Scientist: How does the starting minibinder sit on its target, tubulin-specific chaperone A from leotiomyceta?

Target: MAPPSKIAIATGSVLRLVKEEASYHKEIAQQEERITKLEASAGDENKEYTLRQEKQALAETRNVLPSMKTKISAALEKLEEALEANRDGGAEASAEDISKAEEAVAKGKEALGQAS

Starting binder: SLSPEEEAGLSEYERLVLEAIEIYLEEIKDAVKDFIETVEKNPNSPLVEKRAERMISLIKELIDFIIEAL

Predicted structure:
């Protein structure tokens, strides 16, 4: 119906990336749980192979987090630029778009560890 | 992004829709790059499926956006 504002588009980008990073943290917790259970199990001779594969998967998942933070930081920068342009240029982003954008900024900064 | 000549031939609505599509396409391009790099490093990595799911989810969001814009 109404065309998307630059603010709404940038808001969506930040929220998608934050949600994606949260899913990696959830996956890490699940991987850690599986490894703990496997280490405690009696297992057969394939236990060592399976455990090595799970630990490699955990390391790979953890290694994604730095790139996620870089992507979130870049998306946040674009969103904040769009918010500044709206104030400076007199563009008329809706109050709803601005409110969602401010929420996304808070969530993005929280994900980066900058909420304090 | 559109060239200045292409933007001059579009309505404001069409311009904003195409700009949104460009952003979705950049996100999809990044997801495809991540998927290809993951498969090249380890085709058996558990991240392969996760990367594929993200590509599919982004493509579905783009399709839904385009349908809504029509």
């Amino acid at each position: 119906m109404a065309p998307p504002s630059k603010i709404a588009i940038a808001t969506g980008s930040v929220l998608r990336l934050v949600k994606e990073e949260a899913s990696y943290h959830k996956e890490i917790a699940q991987q850690e749980e599986r490894i703990t259970k496997l280490e405690a199990s009696a297992g057969d001779e394939n236990k060592e192979y399976t455990l090595r594969q799970e630990k490699q998967a955990l390391a790979e998942t953890r290694n994604v987090l730095p790139s996620m933070k870089t992507k979130i930081s870049a998306a946040l920068e674009k969103l904040e630029e769009a918010l500044e342009a709206n104030r400076d240029g007199g563009a008329e982003a809706s109050a709803e778009d601005i409110s969602k954008a401010e929420e996304a900024v808070a969530k993005g900064k929280e994900a980066l560890g900058q909420a304090s | 992004s559109l060239s200045p000549e292409e933007e001059a031939g579009l309505s404001e609505y069409e311009r904003l829709v195409l700009e949104a599509i460009e952003i979705y396409l950049e996100e999809i391009k990044d997801a495809v790059k991540d998927f290809i790099e993951t498969v090249e490093k380890n085709p058996n990595s558990p991240l392969v499926e996760k990367r594929a799911e993200r590509m599919i989810s982004l493509i579905k969001e783009l399709i839904d956006f385009i349908i809504e814009a029509l």

Colleague: Its second helix lies against target Pro3 and Ile9, with binder Glu27 hydrogen-bonding to target Ser13 and forming a salt bridge with Arg16. The following loop and third helix cover target Glu20, Tyr24 and Glu60. All structures and binding effects here are computed predictions, not measurements.

Scientist: What if the binder changes glutamate 27 to arginine, phenylalanine 65 to methionine and glutamate 68 to alanine?

Colleague: That is expected to reduce affinity. No reliable pose emerges. Arginine would put a positive charge where glutamate paired with target Arg16, a plausible cause, though the substitutions aren't tested separately.

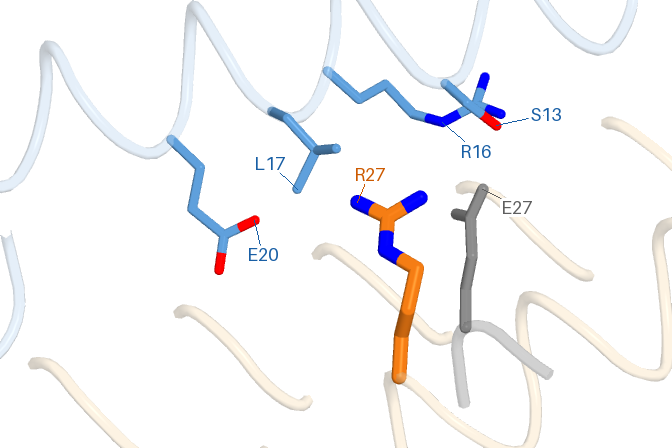
Glutamate 27 to arginine near target Ser13 and Arg16, with old side chains gray, new ones orange and target residues blue. In every panel, a dashed line is a polar contact in that particular model; the text follows the consensus of the predictions, so the two can differ.

Scientist: Tyrosine 13 to arginine, leucine 16 to glutamate and alanine 20 to lysine?

Colleague: Predicted binding is essentially unchanged. The pose shifts, and both positions 13 and 16 leave target Pro3, with the new glutamate near like-charged target Glu92. Binder Lys20 hydrogen-bonds to the target's Pro4 backbone and packs against Ser5, Lys6 and Ile9, perhaps compensating.

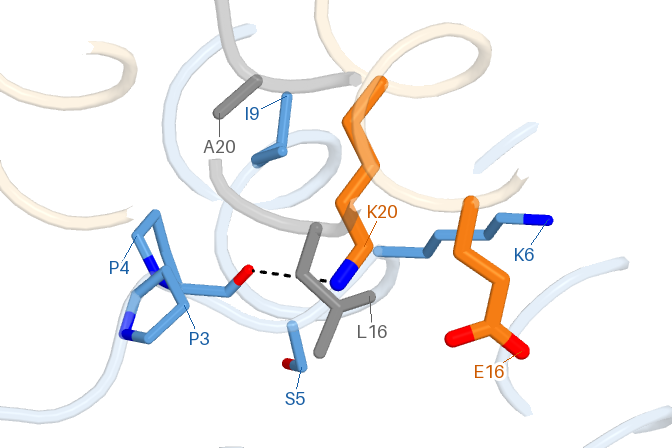
Alanine 20 to lysine and leucine 16 to glutamate near target Pro3, Pro4 and Ile9.

Scientist: Leucine 16 to valine and aspartate 34 to serine?

Colleague: They come out level in the prediction. Valine meets target Pro4 instead of Pro3. Serine gives up the salt bridge to target Lys71, suggesting that pairing is dispensable.

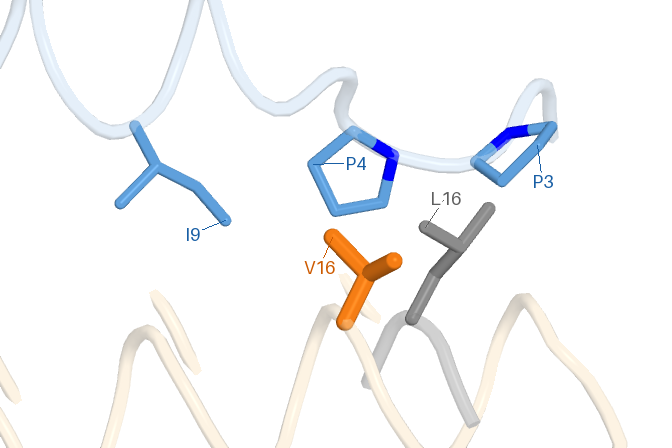
Leucine 16 to valine beside target Pro3, Pro4 and Ile9.

Scientist: Glutamate 19 to valine, lysine 50 to arginine and arginine 51 to leucine?

Colleague: Expected affinity stays about the same. Binder Arg50 keeps the packing against target Tyr24 and Glu27 and adds a salt bridge to the latter, without evident benefit. The other two positions were marginal contacts already.

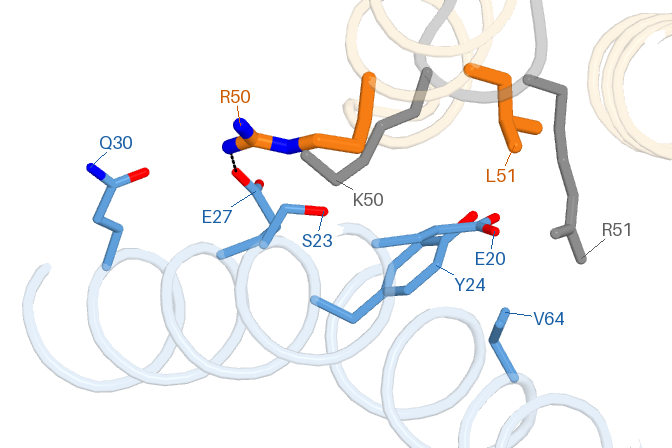
Lysine 50 to arginine and arginine 51 to leucine near target Tyr24 and Glu27.

Scientist: In the loop, asparagine 42 to histidine and serine 45 to threonine?

Colleague: Predicted binding holds steady. The hydrogen bond to target Glu60 passes from position 45 to the histidine, while threonine packs against target Ala57 and Glu60. It looks like an even trade.

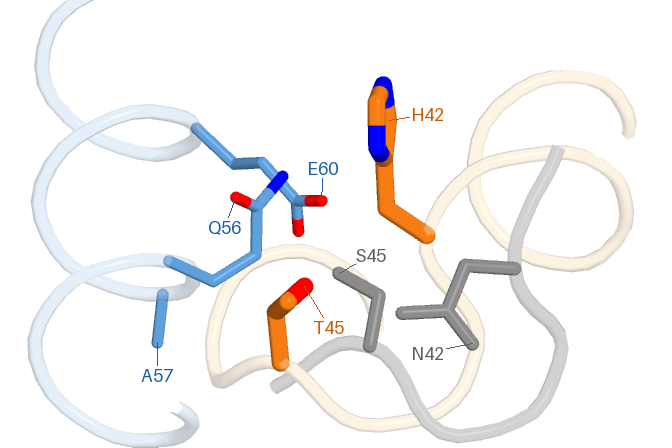
Asparagine 42 to histidine and serine 45 to threonine beside target Ala57 and Glu60.

Scientist: And serine 45 to threonine with arginine 51 to lysine?

Colleague: The design is predicted to bind about equally well. Threonine's hydroxyl preserves the hydrogen bond to target Glu60, and lysine, like arginine, only grazes target Tyr24.

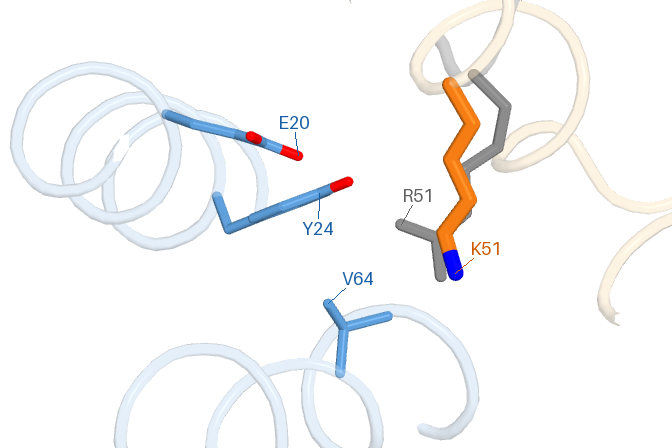
Arginine 51 to lysine near target Glu20, Tyr24 and Val64.

Scientist: Leucine 16 to valine, glutamate 19 to aspartate and aspartate 30 to glutamate?

Colleague: No real change in affinity is expected. Valine packs against target Pro4 and Ile9 instead of Pro3, and position 19 loses a faint contact. Binder Glu30 drops the salt bridge to target Lys71 despite keeping its charge.

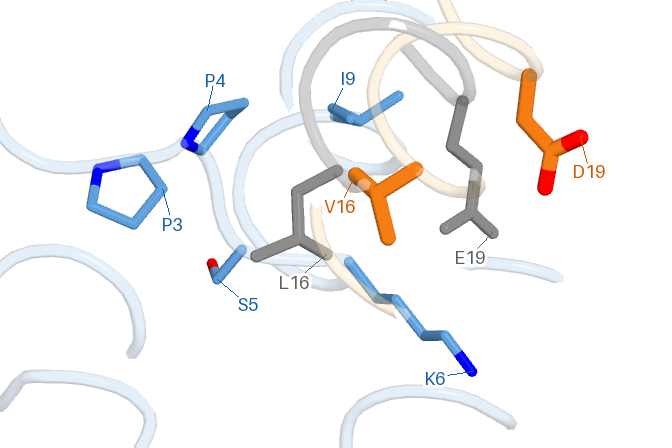
Leucine 16 to valine and glutamate 19 to aspartate near target Pro4, Lys6 and Ile9.

Scientist: Tyrosine 13 to aspartate and leucine 16 to aspartate?

Colleague: Predicted binding is about unchanged. Binder Asp13 still touches target Pro3, while Asp16 makes no lasting contact. Large hydrophobic side chains seem unnecessary there in this design.

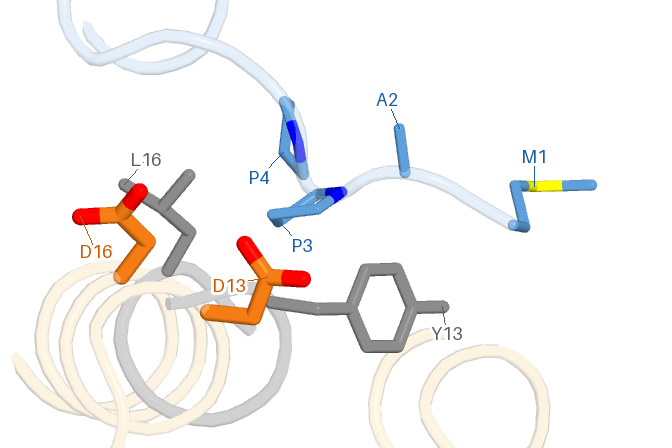
Tyrosine 13 to aspartate and leucine 16 to aspartate near target Met1 through Pro4.

Scientist: Leucine 16 to lysine and arginine 54 to lysine?

Colleague: This step is expected to enhance affinity and becomes the baseline. Binder Lys16 packs against target Pro3 as leucine did. Binder Lys54 keeps the salt bridge to target Glu20, but loses Tyr24 and sits near like-charged Lys71. Those contacts hardly explain the gain. Possibly it comes indirectly, since binder Asn42 now hydrogen-bonds to target Glu60 and binder Glu68 rests on target Met1.

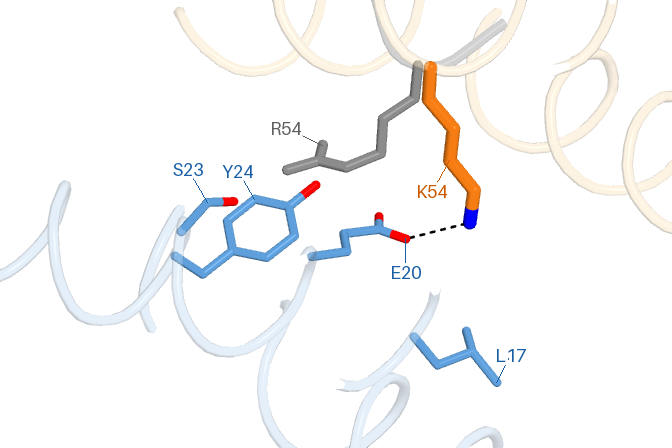
Arginine 54 to lysine near target Glu20, Ser23 and Tyr24.

Scientist: From there, lysine 16 to arginine, glutamate 19 to aspartate and leucine 47 to alanine?

Colleague: Predicted binding is greatly reduced. There is no dependable pose to inspect. Binder Leu47 packed against target Glu60 and Val64, and alanine may be too short to replace it. The other substitutions keep their charges but could contribute.

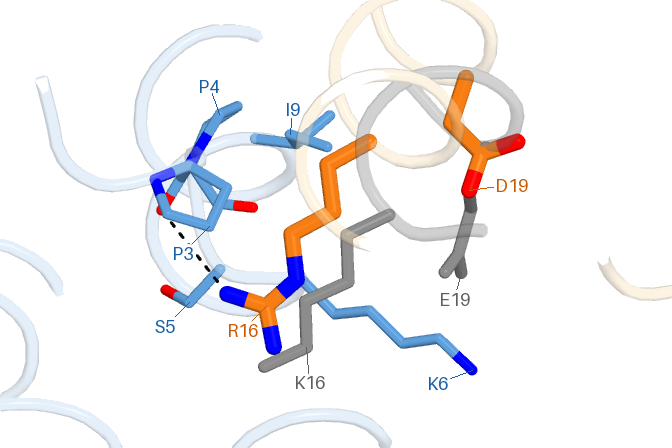
Lysine 16 to arginine and glutamate 19 to aspartate near target Pro3 and Lys6.

Scientist: Tyrosine 13 to glutamate, glutamate 61 to aspartate and glutamate 68 to serine?

Colleague: The prediction puts that level with the baseline. Binder Asp61 retains the salt bridge to target Arg16, and positions 13 and 68 still touch target Pro3 and Met1, respectively.

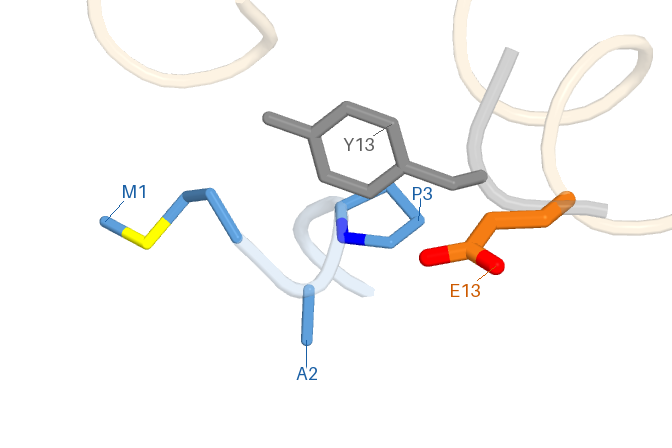
Tyrosine 13 to glutamate beside target Met1, Ala2 and Pro3.

Scientist: Lysine 16 to leucine, leucine 47 to tyrosine and leucine 58 to lysine?

Colleague: That is expected to be a weaker binder. The pose shifts, and tyrosine leaves target Glu60 and Val64 to hydrogen-bond with Gln31 and Arg34. Binder Leu16 moves to target Pro4, binder Lys58 pairs with target Glu20, and binder Asn42 loses its hydrogen bond. The new polar contacts apparently don't repay the rearrangement.

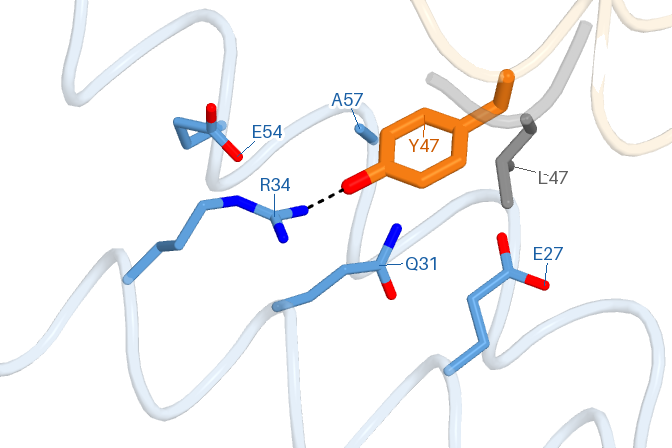
Leucine 47 to tyrosine near target Gln31, Arg34 and Ala57, with the old binder laid onto the new pose.

Scientist: Glutamate 27 to serine and glutamate 68 to aspartate?

Colleague: The pair comes out far behind in the prediction. No convincing pose forms. Serine lacks the charge to pair with target Arg16 and may not reach Ser13. Since position 68 tolerated serine, the loss of binder Glu27 is the likelier cause.

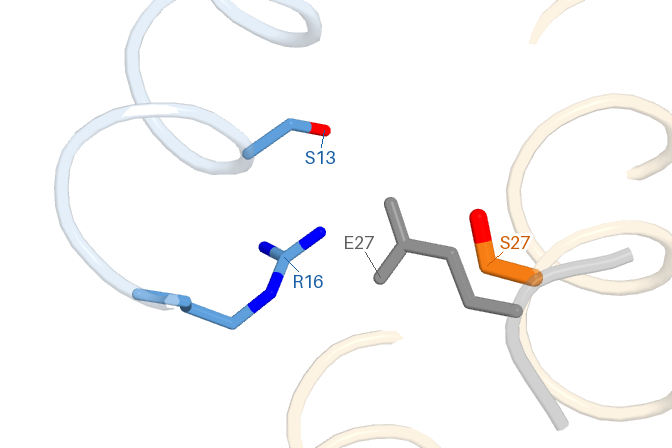
Glutamate 27 to serine beside target Ser13 and Arg16.

Scientist: Alanine 20 to methionine, lysine 50 to arginine and phenylalanine 65 to valine?

Colleague: This one is predicted to bind much worse. Methionine trades target Ile9 for Pro4, valine loses Pro4, and binder Glu68 leaves target Met1. Arginine adds hydrogen bonds to target Ser23 and Tyr24, but disrupted packing near the target's N-terminus may outweigh them.

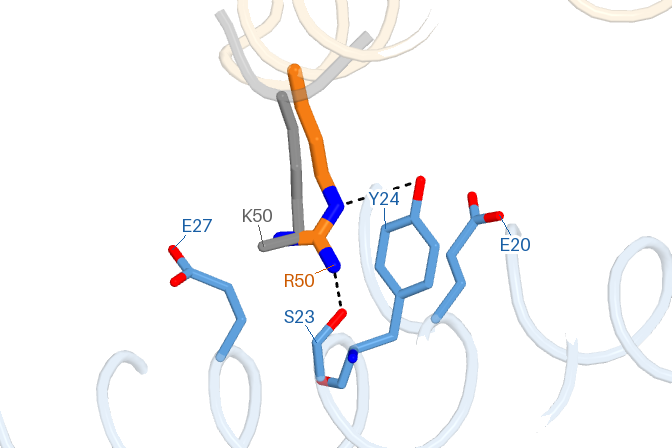
Lysine 50 to arginine near target Ser23, Tyr24 and Glu27.

Scientist: Tyrosine 13 to leucine and lysine 54 to arginine?

Colleague: They are expected to reduce affinity sharply. Yet leucine still touches target Pro3, and arginine still pairs with target Glu20 near Lys71, so the contacts don't explain it. Lysine's presence at 54 in the earlier gain suggests it is preferred, without isolating its effect.

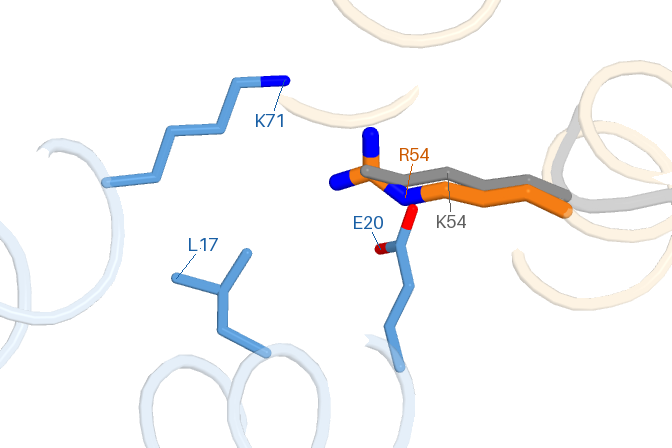
Lysine 54 to arginine near target Leu17, Glu20 and Lys71.

Scientist: Leucine 47 to alanine and alanine 69 to arginine?

Colleague: A much weaker binder is expected. The pose again becomes unreliable. Binder Ala69 only brushed target Met1, and both designs with Ala47 lose their pose, which points toward the missing leucine packing.

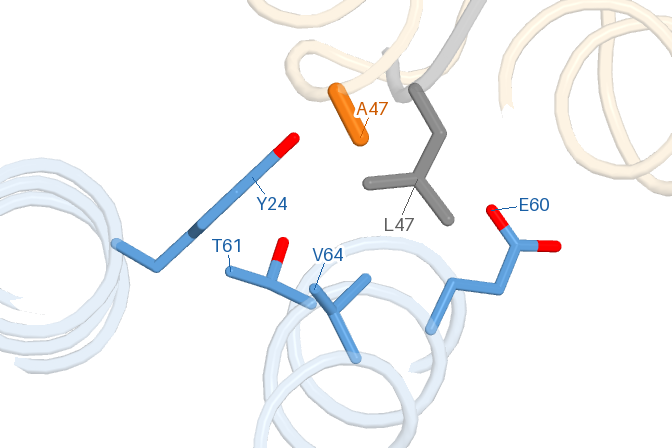
Leucine 47 to alanine near target Glu60, Thr61 and Val64.

Scientist: Asparagine 42 to glutamine, leucine 47 to valine and arginine 51 to lysine?

Colleague: Predicted binding is reduced. Valine keeps target Val64 but trades Glu60 for Thr61, and position 51 stays peripheral. Binder Gln42 and Ser45 make no hydrogen bond to target Glu60, so a looser hold there may be responsible. Binder Ala20 also leaves target Ile9.

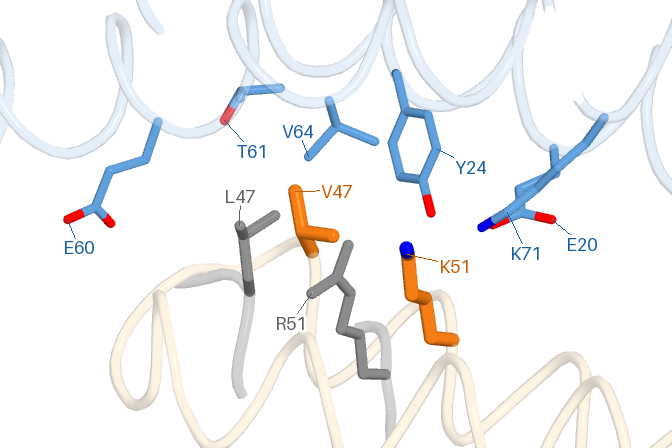
Leucine 47 to valine and arginine 51 to lysine near target Tyr24, Glu60 and Val64.

Scientist: Threonine 38 to phenylalanine, phenylalanine 65 to leucine and glutamate 68 to alanine?

Colleague: The design comes out far ahead in the prediction and becomes the baseline. Phenylalanine packs against target Glu60, where threonine made no stable contact. The pose shifts, with positions 65 and 68 leaving target Pro4 and mostly releasing Met1, and binder Leu47 moving to target Ala57. Binder Tyr13 hydrogen-bonds to the target's Met1 backbone, while binder Val17 and Ala20 settle on target Pro3 and Pro4. The new seating may explain the gain, but no single substitution can take credit.

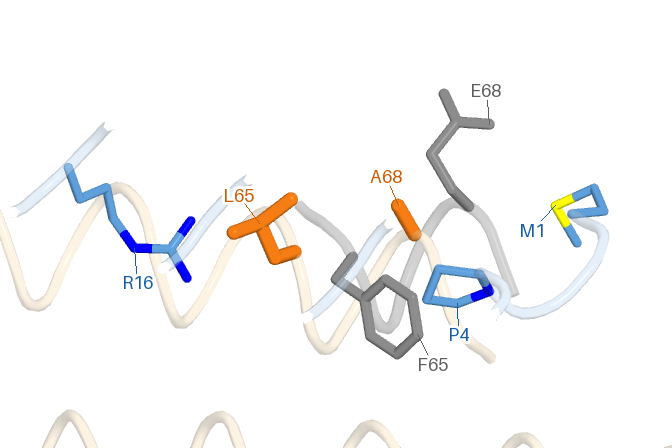
Phenylalanine 65 to leucine and glutamate 68 to alanine near target Met1, Pro4 and Arg16.

Scientist: Which design is best overall?

Colleague: That one, with a confidently modeled interface and far better predicted binding than the start. It carries Lys16, Phe38, Lys54, Leu65 and Ala68.

Final binder: SLSPEEEAGLSEYERKVLEAIEIYLEEIKDAVKDFIEFVEKNPNSPLVEKRAEKMISLIKELIDLIIAAL

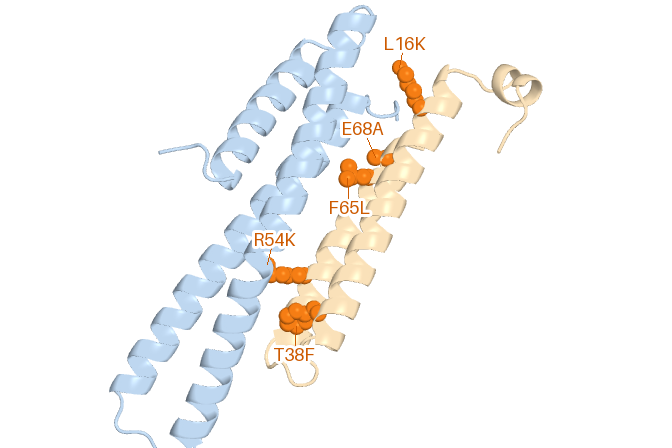
The final complex, with the target pale blue, the binder pale orange and side chains differing from the start as orange spheres.

Scientist: So what does this target want from a binder?

Colleague: The predictions favor acidic partners for target Arg16: glutamate at binder position 27, which also bonds to target Ser13, and glutamate or aspartate at 61. Target Pro3, Pro4 and Ile9 suit nonpolar packing, supplied by binder Val17, Ala20, Ile23 and Tyr24. Around target Ala57 and Glu60, they favor leucine at 47, a hydrogen-bond donor such as Ser45 and possibly phenylalanine at 38. Positive side chains, binder Arg51 and Lys54 in the final pose, suit target Tyr24 and Glu27.

Salt bridges to target Lys71 look optional. The predictions argue against removing the acid at 27, shrinking Leu47 or restoring arginine at 54, though each of those changes came with other substitutions.